Designing a minibinder against ComGF

The target is competence protein ComGF from Thermoactinomycetaceae, or possibly one domain of it. Its binding site is a surface of strands and adjoining loops, where hydrophobic side chains sit among polar and charged ones.

The target sequence is: MVIIIPAVMNLYLSMERDLKKIVGKQHLQGEAAAWMTDFRDEVKSGRHFRLTEEGWLLFERSSGDTVRYSHDRRRLVRSVRRAGEKRFKGRTVMAHNVYIVTFATDREGVFVDIGLQNWHSDVSYQTYIRGRAP

The starting binder, 86 residues long, is: MSVEERLQEALQRFLEERFGVDVEDLRRAAEGLTGDEALAAVYLSYLREIRQVARQVPEDEPDEDIERLAAPLGRRIVRKYRAARQ

Predicted complex (target, then binder):
Amino acid sequence: MVIIIPAVMNLYLSMERDLKKIVGKQHLQGEAAAWMTDFRDEVKSGRHFRLTEEGWLLFERSSGDTVRYSHDRRRLVRSVRRAGEKRFKGRTVMAHNVYIVTFATDREGVFVDIGLQNWHSDVSYQTYIRGRAP
Amino acid sequence: MSVEERLQEALQRFLEERFGVDVEDLRRAAEGLTGDEALAAVYLSYLREIRQVARQVPEDEPDEDIERLAAPLGRRIVRKYRAARQ
């Protein structure tokens, strides 16, 4: 009986750990999906994709505004510089738990490689998004 | 030691112990000693990604949290390494 009690406790702890991993992964997947939809729509209407020296993404909206996606303290952050202005403003946190994000650009679009991690799990996504035709 | 150095040590242990990836072979390729351009690119990615991740971490981050980062980062490098060996 005493031997059985420790074995049951070990099984419970193992099941709790596995459940935390599943829930944690679902949270990361949901967070990535939420911003990816908006990001994809914005890139599809964008032009002049380029990177800063830090590797952050810059591109221009049809309005002439410049959008910047940056990586700050494990957050994916969007900000906007209006046409004719010098500074980026309107910082919006697009995703949390981002331990790495890498952008690459070509004439036609943007490649994104993003990794998210919380205490329980991690996920990664890679995608290419074509921008607005000239 | 800096977060970058601590992360690099944890990542190297992960790659060598769990997947048998010899980081020194990567470094030699990047120095042009082997002529393996694909493997050289893996080493450059390894260095760049360590720096990128380390910038997001406070200098006083506990070692156990640094080690938790090394696992997913290491799996990224292993995927690139395996692709380079094809």
């Amino acid at each position: 009986m005493v031997i059985i009690i420790p074995a049951v406790m070990n099984l419970y702890l193992s099941m709790e750990r596995d459940l935390k991993k599943i829930v944690g992964k679902q949270h990361l997947q949901g967070e990535a999906a939420a911003w990816m939809t908006d990001f994809r729509d914005e890139v599809k209407s964008g032009r002049h994709f380029r990177l800063t020296e830090e590797g952050w993404l810059l591109f221009e909206r049809s309005s002439g505004d410049t959008v910047r996606y940056s990586h700050d303290r494990r957050r994916l952050v969007r900000s906007v510089r209006r046409a004719g202005e010098k500074r980026f403003k309107g910082r919006t946190v697009m995703a949390h738990n981002v331990y790495i994000v890498t952008f690459a650009t070509d004439r036609e679009g943007v490649f994104v490689d993003i990794g998210l991690q919380n205490w329980h799990s991690d996920v990664s996504y890679q995608t290419y998004i074509r921008g607005r035709a000239p | 030691m800096s977060v970058e150095e601590r992360l690099q040590e944890a990542l190297q242990r992960f790659l060598e112990e769990r997947f048998g990836v010899d980081v020194e072979d990567l470094r030699r390729a990047a120095e042009g000693l082997t002529g393996d351009e694909a493997l050289a690119a893996v080493y450059l990615s390894y260095l760049r990604e360590i720096r990128q991740v380390a910038r997001q971490v406070p200098e006083d981050e506990p070692d156990e949290d640094i080690e938790r980062l090394a696992a997913p980062l290491g799996r990224r490098i292993v995927r690139k390494y395996r692709a380079a060996r094809q």

The binder meets the site with helices 3 and 4. Every structure here is computed, and every outcome is inferred from those models rather than measured. Each round mutates the running best, which is initially the starting design.

What does E49Y/R68I do, when binder E49 in helix 3 rests against target I100, and binder R68 in helix 4 lies against target W119 and hydrogen-bonds through its backbone to Q117? The design ranks about level with the start, which stays the running best. Both new side chains keep the packing partners of the old. The bond to target Q117 goes, while binder R76 gains hydrogen bonds to target Y99 and the I114 backbone, so gains and losses may cancel.

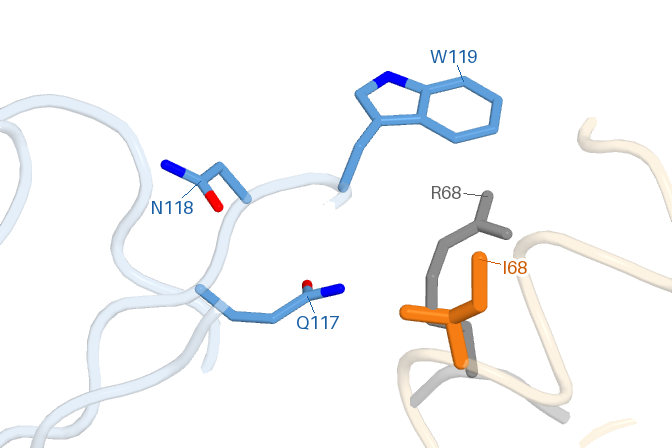
R68I is shown beside target Q117 and W119, with the old side chain gray, the new one orange and target residues blue. These views use one predicted model apiece and draw its polar contacts as dashes; the description keeps to bonds found in a majority of the models.

Binder L73 in helix 4 only grazes target Y99 and I100, so how does L73I fare? It ranks lower, and the binder can no longer be placed reliably on the target. Such light contact does not explain the result, though isoleucine branches close to the backbone and may suit the helix less well.

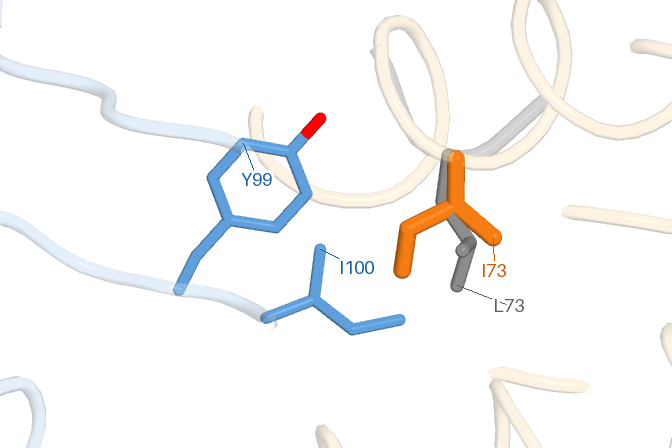
L73I is shown near target Y99 and I100.

And what about L73P, which puts proline in the same spot beside target Y99 and I100? This is predicted to impair binding, and the arrangement of the complex is uncertain. Proline lacks the amide hydrogen needed for helical hydrogen bonding, so it probably disturbs helix 4.

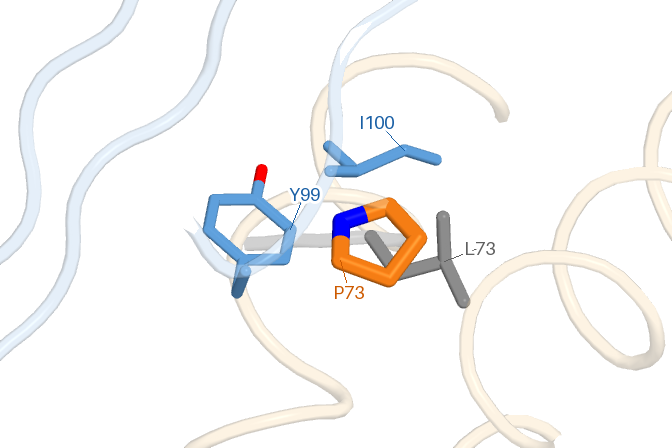
L73P appears alongside target Y99 and I100.

Binder R76 in helix 4 lies across target Y99 and I100 and forms a salt bridge with D113. What follows from R76H? The modelled interaction gets weaker, with no dependable structure to inspect. Histidine is shorter and mostly neutral, so it probably cannot maintain the salt bridge.

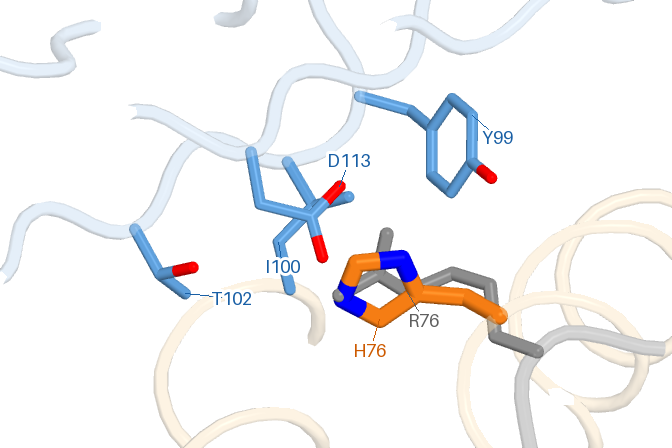
R76H is drawn with target Y99, I100 and D113.

How does L69F, which enlarges a helix 4 leucine resting on target Y99, affect the design? The ranking hardly moves, and leucine is retained. The phenylalanine only brushes target R74 and Q117. Elsewhere, binder V53 loses touch with target I100 and binder Q56 changes hydrogen-bond partners, suggesting that the interface adjusts to the ring without net benefit.

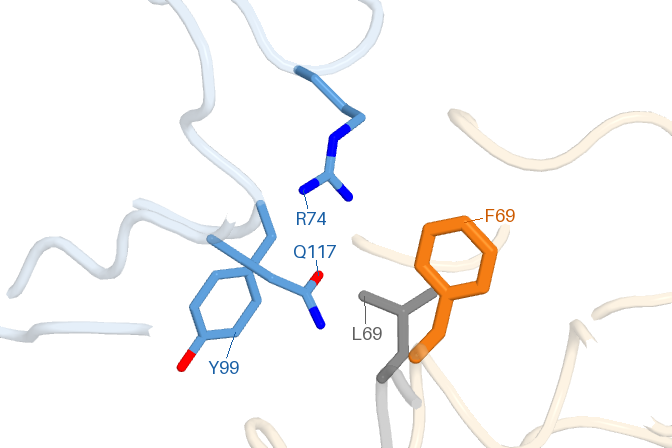
L69F is shown among target R74, Y99 and Q117.

What if R76N puts a small amide in place of the arginine that spans target Y99, I100 and D113? The variant scores below the running best, and its position on the target is unresolved. Asparagine can form hydrogen bonds, but it lacks both the reach and the charge that likely matter here.

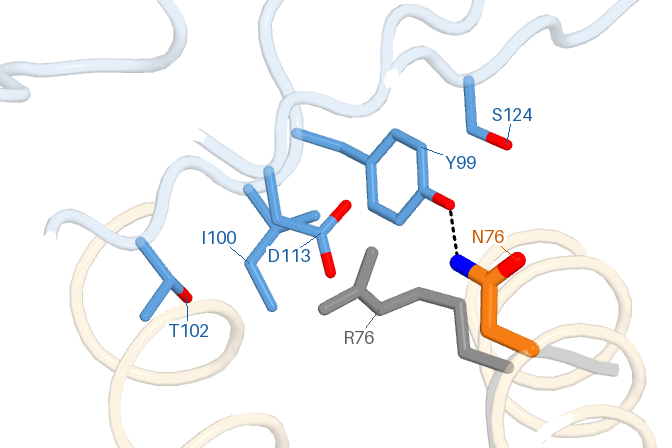
R76N appears with target Y99, I100, D113 and S124.

How does the design respond to L69E, which swaps the leucine against target Y99 for an acid? The mutation is predicted to diminish binding and leaves no trustworthy model of the contacts. Since phenylalanine is tolerated, this position seems to prefer a nonpolar side chain, perhaps because a carboxylate is costly to shield from water.

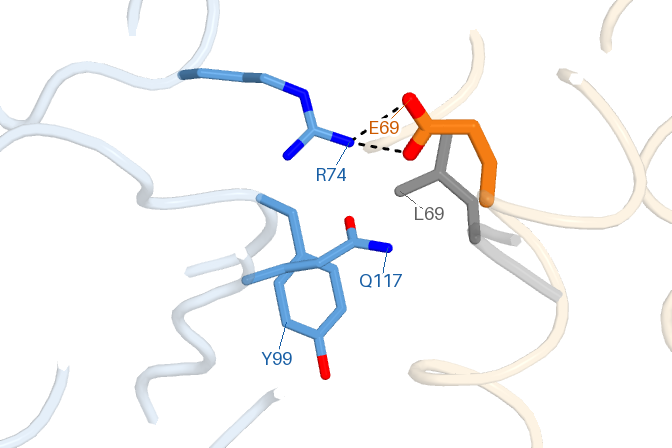
L69E is drawn near target R74, Y99 and Q117.

R76K keeps the positive charge of the arginine that pairs with target D113. Where does it rank? It ranks lower, with no well-defined binding arrangement. Charge alone therefore seems insufficient. Arginine reaches farther than lysine, and its flat guanidinium group can engage a carboxylate in a geometry that an amine cannot copy.

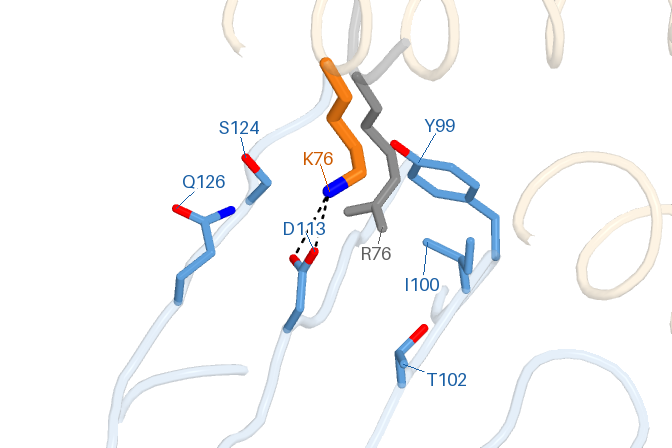
R76K is shown with target Y99, I100, D113 and S124.

What happens with R68L/R76K, replacing both the arginine against target W119 and the one paired with target D113? The pair scores below the starting design, which is still the running best, and cannot be positioned with confidence. R76K is unfavorable by itself, so this says little about leucine at binder position 68.

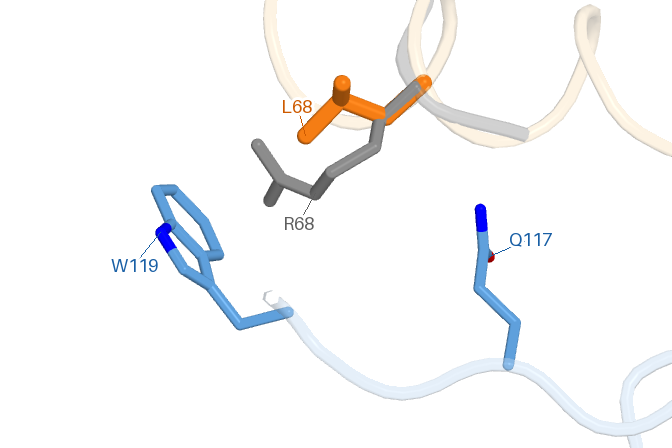
R68L is laid onto the earlier design's pose, beside target Q117 and W119.

Binder P72 sits within helix 4, touching target Y99 and D122. What is the effect of P72A? It is predicted to improve binding and becomes the running best. Alanine keeps the same partners, while binder Q52 in helix 3 now contacts target I100 and hydrogen-bonds to T102. Replacing proline plausibly makes the helix more regular and lets its neighbor settle onto the target.

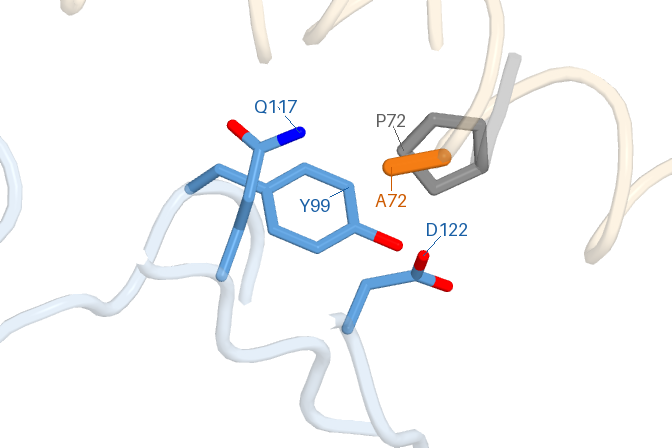
P72A appears beside target Y99, Q117 and D122.

What comes of V53A, which trims a helix 3 valine leaning on target I100? The design ranks higher, and V53A is carried forward with P72A. The alanine itself only skims target Y99, but binder L73 now nestles against that tyrosine. A smaller side chain may allow a closer fit, and alanine also favors a helix more than valine does.

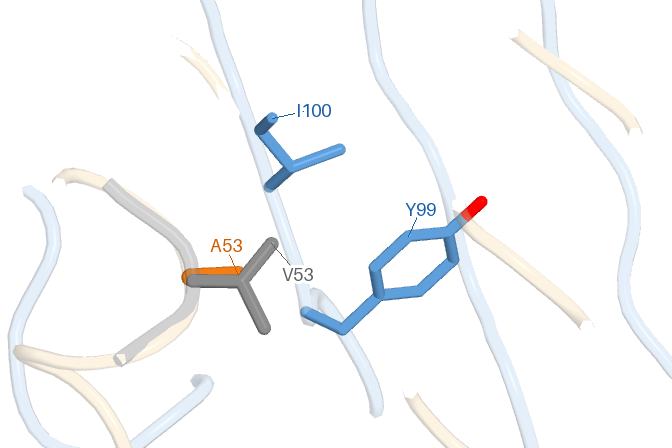
V53A is drawn with target Y99 and I100.

In the running best, binder Q56 in helix 3 touches and hydrogen-bonds to target H71, and also bonds to the backbone of H71, R73 and R74. How does Q56Y compare? The modelled interaction gets much weaker. Tyrosine lies against target D72 and R73, but of those hydrogen bonds it keeps only the link to the H71 backbone. Its bulky ring and hydroxyl apparently cannot reproduce the donor and acceptor pattern of the amide.

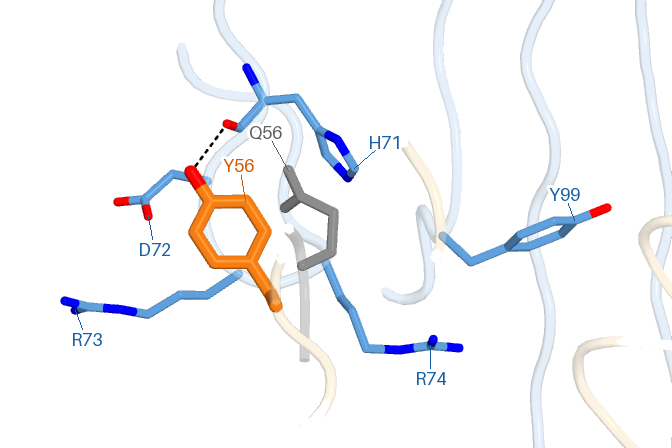
Q56Y is shown with target H71, D72, R73 and R74.

R68S/A72I shortens the arginine against target W119 and enlarges the alanine against target Y99 and D122. What is the result? It scores far below the running best. Serine loses W119 and the backbone bond to target Q117. Isoleucine adds contact with Q117, but binder R76 loses its contact with target I100 and a hydrogen bond to S124. Lost packing, crowding or both could be responsible, as neither mutation is tried alone.

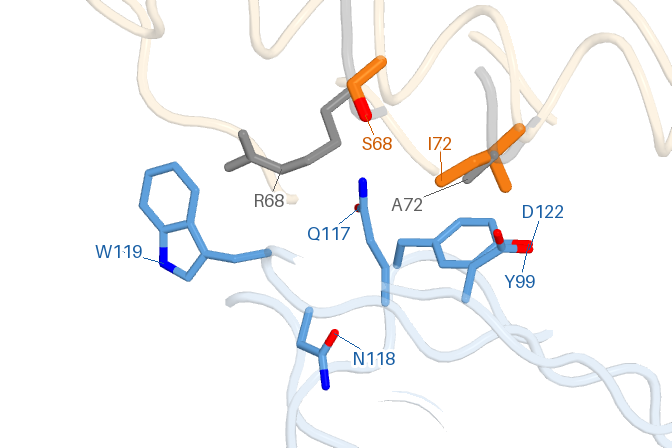
R68S and A72I appear among target Y99, Q117, W119 and D122.

Binder E49 and Q52 both touch target I100, with E49 close to the like-charged target D113 and Q52 hydrogen-bonded to target T102. What does E49D/Q52L do? It is predicted to boost binding greatly, and both mutations join the running best. Both new residues contact I100, and the backbone of binder A72 gains a hydrogen bond to target Y99. The T102 bond disappears, as do binder R76's contacts with target Y99 and S124. The shorter aspartate may ease repulsion from D113, and leucine may give I100 a better hydrophobic partner, but their shares cannot be separated.

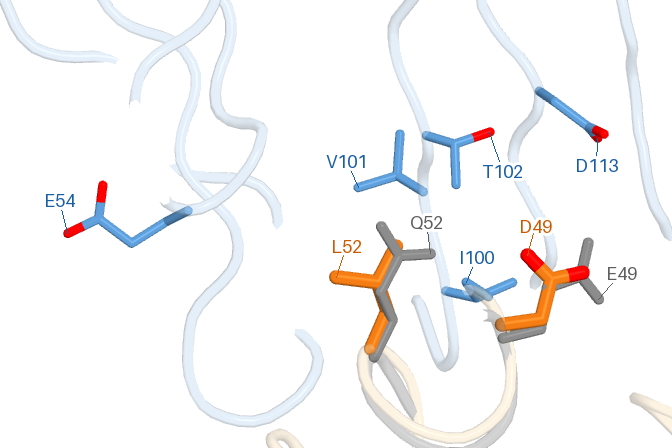
E49D and Q52L are drawn with target I100, T102 and D113.

With binder R76 now touching target I100 and still paired with D113, how does R76V fare? It ranks lower. Valine makes only glancing contact with target Y99 and S124 and cannot form the salt bridge. As with histidine, asparagine and lysine, the likely problem is losing arginine's combination of length and charged head group.

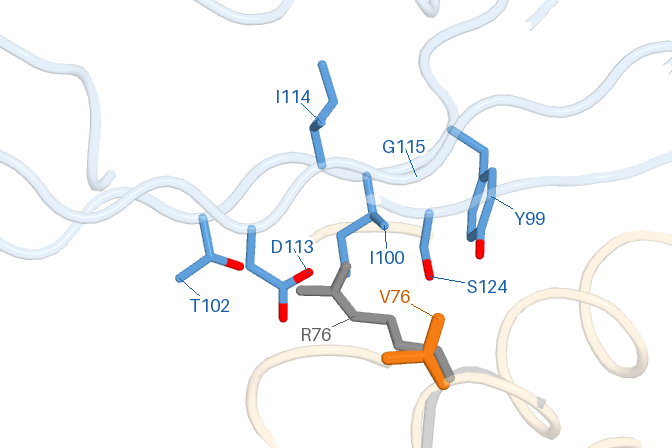
R76V is shown near target Y99, I100, D113 and S124.

What about L33E/Q56N, which changes a loop leucine with no lasting target contact and shortens the glutamine bonded to target H71, R73 and R74? The pair is predicted to impair binding severely. Binder E33 makes no lasting contact either. Asparagine touches target D72 and R73 and keeps hydrogen bonds to H71 and the R73 backbone, but loses those to the backbone of H71 and R74. Insufficient reach is a plausible cause, although L33E could also affect the binder's fold.

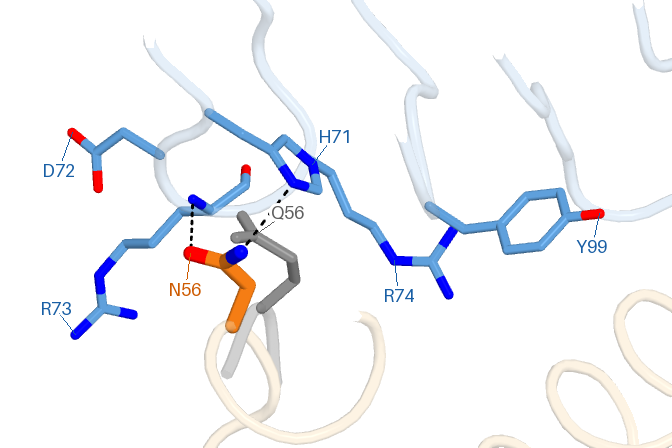
Q56N appears beside target H71, D72, R73 and R74.

Binder R55 in helix 3 hydrogen-bonds to the backbone of target E54, in a loop. What changes with R55F? The modelled interaction gets weaker, so arginine stays. Phenylalanine finds no persistent contact with the target, and its inability to supply that hydrogen bond is the likely reason for the drop.

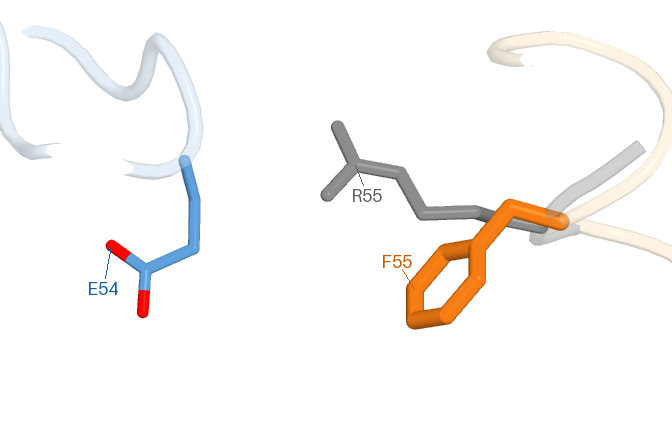
R55F is drawn with target E54.

The best design overall carries E49D/Q52L/V53A/P72A. It ranks far higher than the start, and its interface is predicted with confidence.

Its sequence is: MSVEERLQEALQRFLEERFGVDVEDLRRAAEGLTGDEALAAVYLSYLRDIRLAARQVPEDEPDEDIERLAAALGRRIVRKYRAARQ

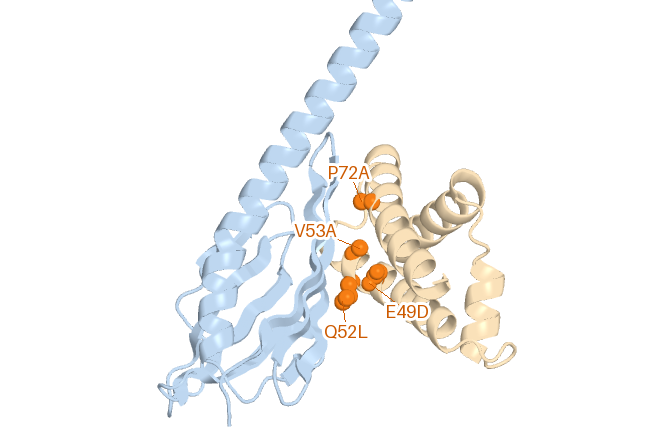
The final complex shows the target in pale blue and the binder in pale orange, with side chains that differ from the start as orange spheres.

The predictions favor a binder that covers target Y99 and I100 with modestly sized, mostly nonpolar side chains. Binder L69, A72 and L73 gather around Y99, while binder L52 and D49 meet I100, with a small alanine at position 53. The support for D49 and L52 applies to them as a pair.

Around this center, the models favor long polar side chains. Binder Q56 reaches the backbone of target H71, R73 and R74, binder R76 pairs with target D113, and binder R55 bonds to the backbone of target E54. Binder R68 covers target W119, though isoleucine is tolerated there alongside E49Y. Salt bridges from binder R75 to target D122 and from binder K80 to target D113 also appear, but no round tests them.

The predictions argue against proline at binder positions 72 and 73, isoleucine at 73, an acid at 69, and replacing Q56, R55 or R76. At position 76, even lysine's matching charge does not stand in for arginine.